User: Which surface does this antibody Fv cover on its target, enhancer of rudimentary homolog from the mojavensis species complex?

Target: MPHIIVLLQSTHHWASRTYLEYESIDDCMDALCRIFEGFMRLKNLYVDNKNYLLELFNFLDTLEDISCVVMQGDSNMYTPHNKLWIKEQLFLRLDRLDCDGMGY

Starting design: VH: QVQLQQSGPGLVKPSQTLSLTCGISGDSITSDDITWNWLRQSPSRGLEWLGRTYYDGGWYNDYAVSMKSRITINPDTSRNQFSLQLNSVTPEDTAVYYCARISLGSNAGVIWAFDVWGRGTLVTVSS VL: QSVLTQPPSASGTPGQRVTISCSGSSSNSGGRAINWYQQVPGKPPKLLIYYSSSRPSGVSDRFSGSKSGTSASLAISGLQSEDEADYYCEAFDGSQSSSVFGGGTKLTVL

Reply: A mostly helical face, where the target's Leu53, Leu84, Phe91 and Leu92 lie among charged Lys87, Glu88 and Asp95, beside a loop bearing Asn82. All structures and binding outcomes here are computed, not measured. Numbering is sequential along each chain; binder residues are marked VH or VL.

User: In CDR-H2, VH Arg52 forms a salt bridge with the target's Glu88, and VH Tyr60 packs against Asn82. Before I order Arg52 to Lys with Tyr60 to Gly, does the pair hurt binding?

Reply: Yes, predicted binding suffers badly. No reliable pose emerges. Lysine keeps the charge but may lack arginine's reach and hydrogen bonding, while glycine may loosen the loop.

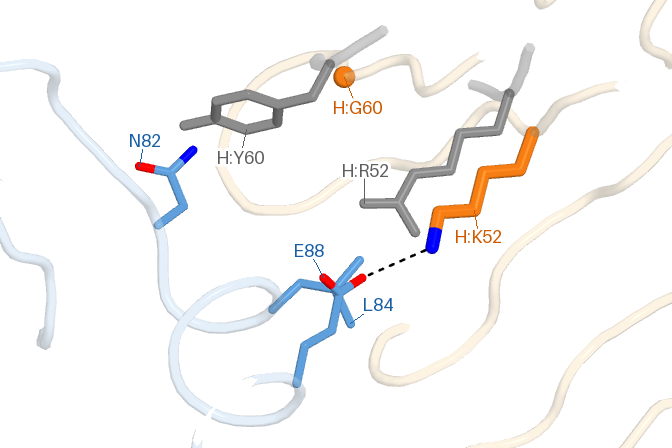
VH Arg52 to Lys and Tyr60 to Gly near Asn82, Leu84 and Glu88, with old side chains gray, new ones orange and target residues blue. The close-ups each come from a single predicted structure, whose polar contacts are dashed; the text counts only contacts that most of the models share.

User: Do VH Arg52 to Asn, VH Tyr60 to Phe and VL Gly94 to Arg make a weaker binder? Gly94, in CDR-L3, hydrogen-bonds to Gln89 through its backbone.

Reply: Yes, a much weaker one is predicted, with no dependable pose. Asparagine cannot form the Glu88 salt bridge, and arginine may crowd Gln89.

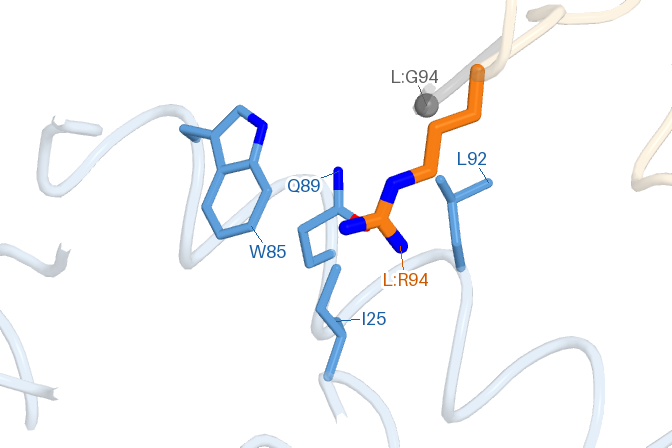
VL Gly94 to Arg, overlaid on the parent's pose, near Trp85, Gln89 and Leu92.

User: Tell me if VH Asp33 to Trp, VH Ser106 to Thr and VL Arg32 to Lys compromise binding. Asp33 pairs with Lys87 but sits near like-charged Asp61, Ser106 grazes Leu54, and Arg32's backbone bonds to Asp95.

Reply: Yes, predicted binding is compromised, and the pose is uncertain. Losing the Lys87 salt bridge may outweigh any relief from repulsion, though no substitution is isolated.

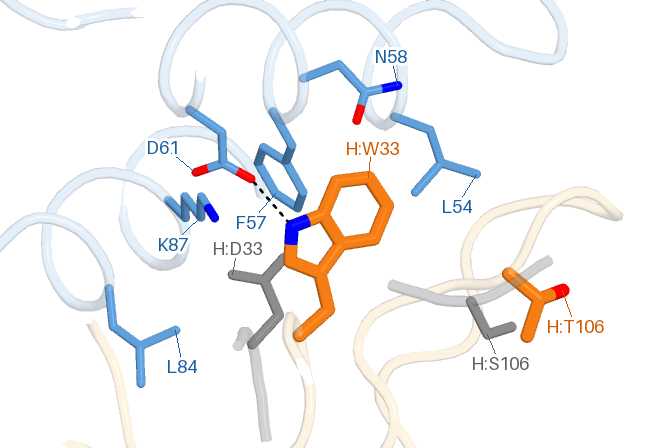
VH Asp33 to Trp and Ser106 to Thr near Leu54, Asp61 and Lys87.

User: VH Asp56 rests on Asn82 and hydrogen-bonds to the backbone of Lys83 and Leu84. VH Val110, in CDR-H3, packs against Leu53 and Phe91. Does changing both to Phe hurt?

Reply: Yes, severely, by prediction, leaving no trustworthy pose. Phenylalanine cannot make aspartate's hydrogen bonds and may be too large for valine's space.

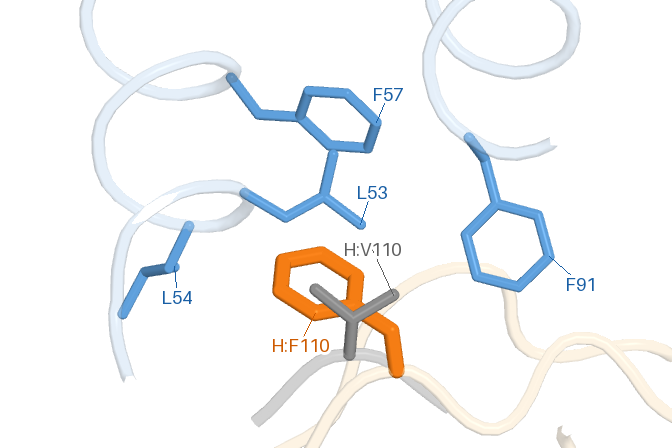
VH Val110 to Phe near Leu53, Leu54, Phe57 and Phe91.

User: I wonder whether VH Arg52 to Tyr with VH Ser106 to Tyr, replacing the partners of Glu88 and Leu54, weakens binding.

Reply: It is predicted to be far weaker, without a credible pose. Every Arg52 replacement so far fares badly, suggesting its salt bridge matters, although each has accompanying substitutions.

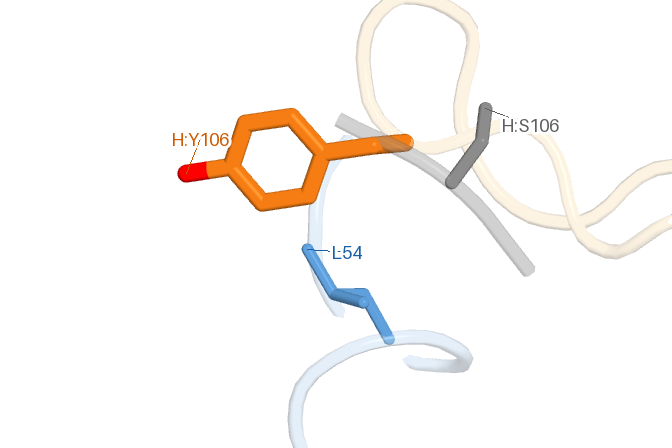
VH Ser106 to Tyr beside Leu54.

User: In CDR-L1, VL Gly30 brushes Arg96 and VL Gly31 has no consistent contact. Does changing both to Ser compromise binding?

Reply: It doesn't; it strengthens predicted binding, and this design becomes the parent. Both serines lightly touch Leu92, and Ser31 also brushes Phe91 and Asp95. VL Asn28 gains packing and a backbone hydrogen bond with Arg96, while VL Ala33 loses its packing on Phe91. Serine, less flexible than glycine, may steady the loop.

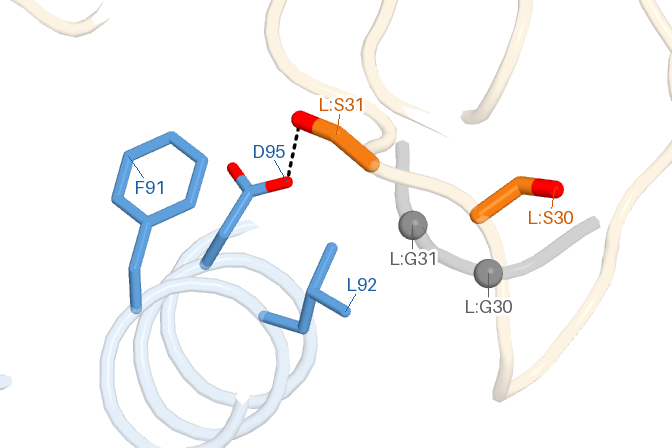
VL Gly30 to Ser and Gly31 to Ser near Phe91, Leu92 and Asp95.

User: VH Thr35 only skims Leu84, as VH Gly109 does Leu54. Before I order Thr35 to Ile with Gly109 to Val, does that hurt?

Reply: Yes, predicted binding suffers. Ile35 packs against Leu84, but Val109 makes no lasting contact. VH Asp56 shifts from Asn82 to Lys83 and loses its Leu84 hydrogen bond, and VH Val110 leaves Leu53. The branched side chains may displace useful neighbours.

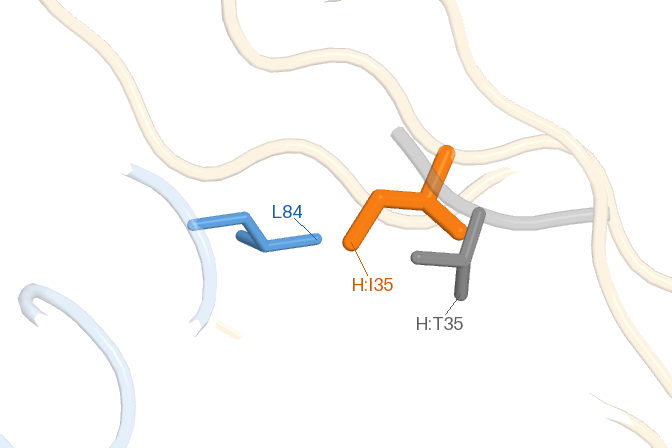
VH Thr35 to Ile beside Leu84.

User: Is the binder weaker with VH Gly109 to Lys and VL Tyr51 to Thr? That CDR-L2 tyrosine lies against Phe91.

Reply: Not weaker, just about equivalent in the prediction, so the parent stays. Thr51 still packs on Phe91, and Lys109 finds no steady partner. Apparently neither the ring nor the glycine is essential.

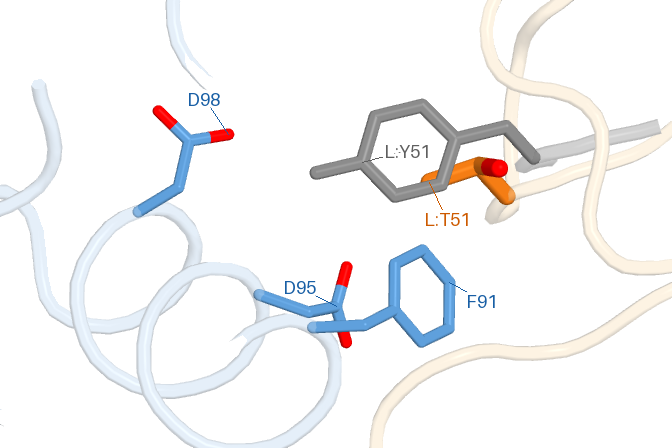
VL Tyr51 to Thr near Phe91, Asp95 and Asp98.

User: Tell me if VH Tyr54 to Trp, VL Asn28 to Asp and VL Arg32 to Tyr compromise binding. Tyr54 hydrogen-bonds to Asn82 and packs on it and Leu84. Asn28 bonds to Arg96. Arg32 now also lies against Arg96 and Cys99 and pairs with Asp100.

Reply: Yes, predicted binding is heavily compromised, and no convincing pose appears. Losing Tyr54's hydroxyl or Arg32's charge could contribute.

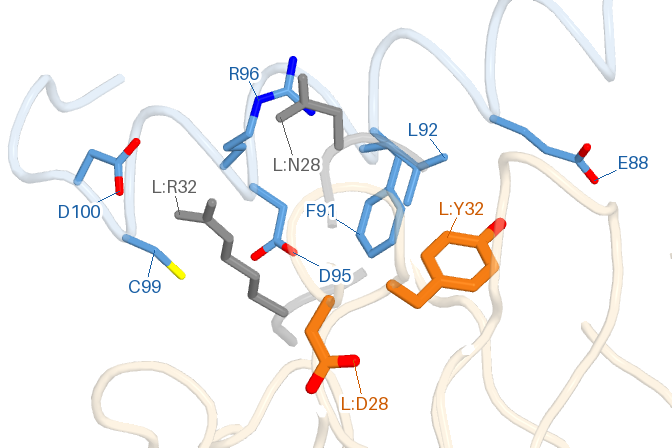
VL Arg32 to Tyr and Asn28 to Asp, overlaid on the parent's pose, near Asp95, Arg96, Cys99 and Asp100.

User: Do VH Tyr54 to Arg, VH Tyr60 to Phe and VL Tyr51 to Asp hurt? The VH tyrosines both contact Asn82, and the VL one Phe91.

Reply: Yes, predicted binding drops sharply, with no settled pose. Charges may suit the spots beside Leu84 and Phe91 poorly, and Asp51 could repel nearby Asp95.

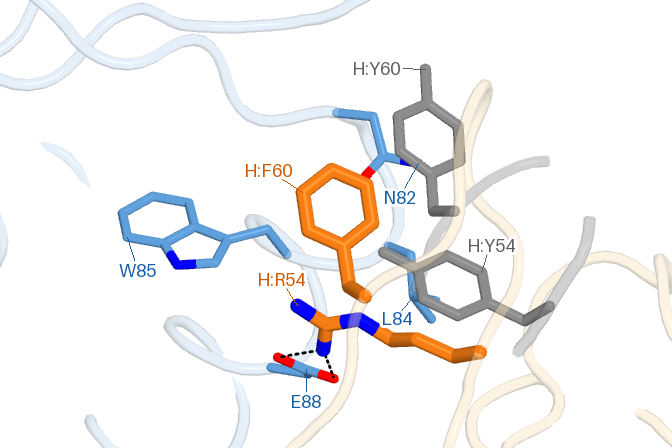
VH Tyr54 to Arg and Tyr60 to Phe near Asn82, Leu84 and Trp85.

User: Do VH Tyr54 to Trp and VL Asn28 to Asp, at the Asn82 and Arg96 contacts, weaken binding when VL Arg32 is kept?

Reply: Yes, a far weaker binder is predicted, again lacking a reliable pose, so the loss doesn't require changing Arg32. Tyr54 is altered in several poor designs and may fit its site closely, but Asp28 remains a suspect.

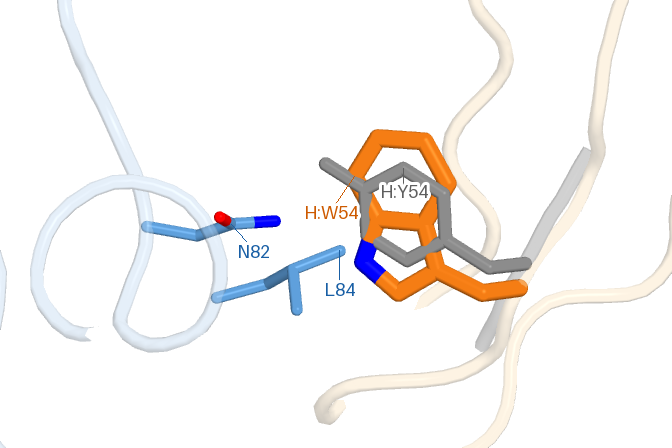
VH Tyr54 to Trp near Asn82 and Leu84.

User: Do VH Thr35 to Asn and VH Val110 to Pro compromise binding? In the parent, they graze Leu84 and pack on Leu53, respectively.

Reply: Yes, binding is expected to weaken. Asn35 still skims Leu84, but Pro110 loses steady contact with the target. Proline may bend CDR-H3 away from the hydrophobic patch.

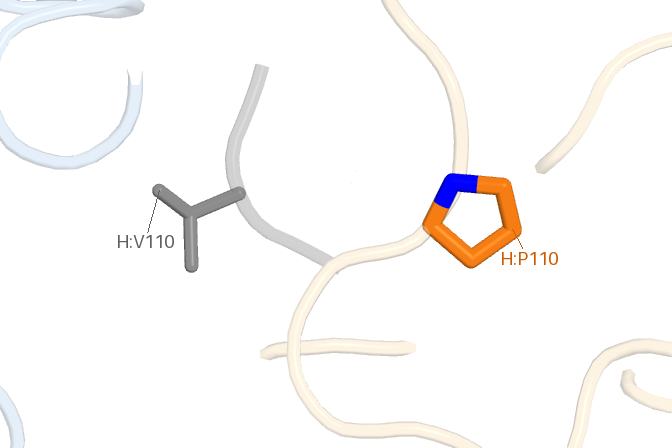
VH Val110 to Pro, with the parent overlaid on the new pose and no target residue close enough to draw.

User: VH Tyr60 rests on Asn82, and VH Trp112 in CDR-H3 on Phe57, Lys87, Glu88 and Phe91. Before I order Tyr60 to Ser with Trp112 to Phe, does the pair hurt?

Reply: No, it actually helps predicted binding greatly, giving a new parent. Ser60 hydrogen-bonds to Asn82. Phe112 keeps Glu88 and Phe91, while VH Leu104 takes over Phe57 and Lys87; VL Asn28 loses its packing on Arg96. The smaller ring may let CDR-H3 settle closer, and serine offers a short polar group that glycine and phenylalanine lack. Either substitution could drive the gain.

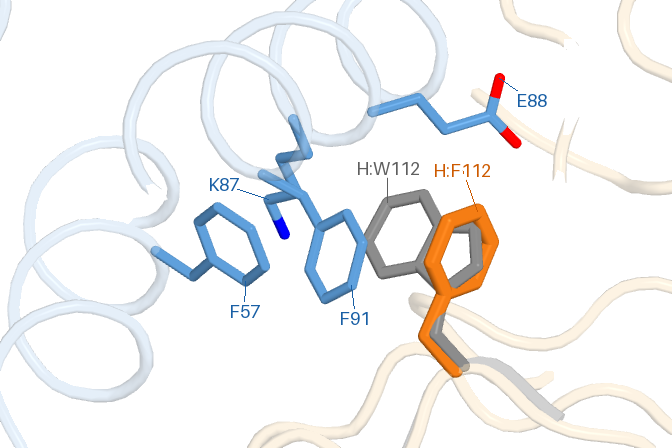
VH Trp112 to Phe near Phe57, Lys87, Glu88 and Phe91.

User: Do VH Ile102 to Gly, Gly105 to Val and Ala108 to Glu make a weaker binder? None of these CDR-H3 residues consistently touches the target.

Reply: Not weaker; stronger, in fact, by prediction, so all are kept. Val105 packs against Phe57, Gly102 and Glu108 make no steady contact, and VH Thr35 loses packing on Leu84. Extra hydrophobic burial plausibly helps, though the other substitutions may reshape the loop.

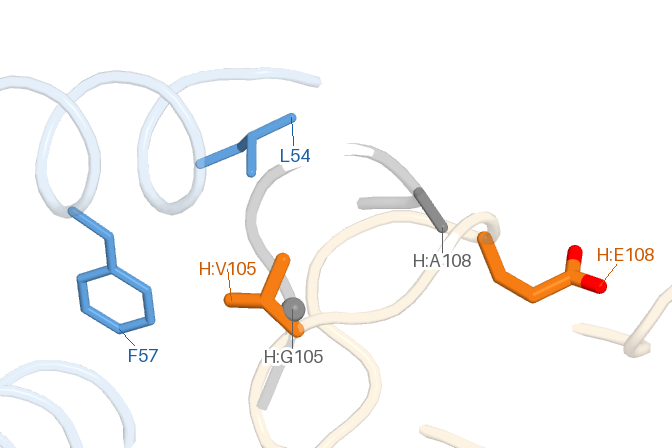
VH Gly105 to Val and Ala108 to Glu near Leu54 and Phe57.

User: Which design is best overall?

Reply: That last one, with a confidently modelled interface and far better predicted binding than the start. It carries VL Ser30 and Ser31, plus VH Ser60, Gly102, Val105, Glu108 and Phe112.

Final design: VH: QVQLQQSGPGLVKPSQTLSLTCGISGDSITSDDITWNWLRQSPSRGLEWLGRTYYDGGWSNDYAVSMKSRITINPDTSRNQFSLQLNSVTPEDTAVYYCARGSLVSNEGVIFAFDVWGRGTLVTVSS VL: QSVLTQPPSASGTPGQRVTISCSGSSSNSSSRAINWYQQVPGKPPKLLIYYSSSRPSGVSDRFSGSKSGTSASLAISGLQSEDEADYYCEAFDGSQSSSVFGGGTKLTVL

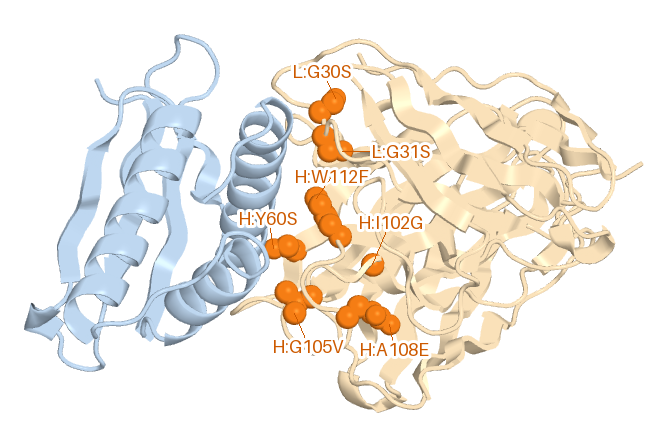
The final complex, with the target pale blue, the binder pale orange and side chains differing from the start as orange spheres.

User: What does this target want from a binder?

Reply: The predictions favor moderately sized hydrophobic side chains at VH 104, 105, 110 and 112, covering the target's Leu53, Leu54, Phe57, Leu84 and Phe91. Around them, they favor salt bridges from VH Arg52 to Glu88, VH Asp33 to Lys87 and VL Lys67 to Asp95, with VH Tyr54, Asp56 and Ser60 hydrogen-bonding around Asn82. CDR-L1 does well with serines at 30 and 31 and backbone bonds to Asp95 and Arg96.

They disfavor replacing VH Arg52 or Tyr54, aromatic rings in place of VH Asp33 or Asp56, phenylalanine or proline at VH 110, and an acid at VL 51. Because substitutions always come in groups here, each single-position preference is an inference.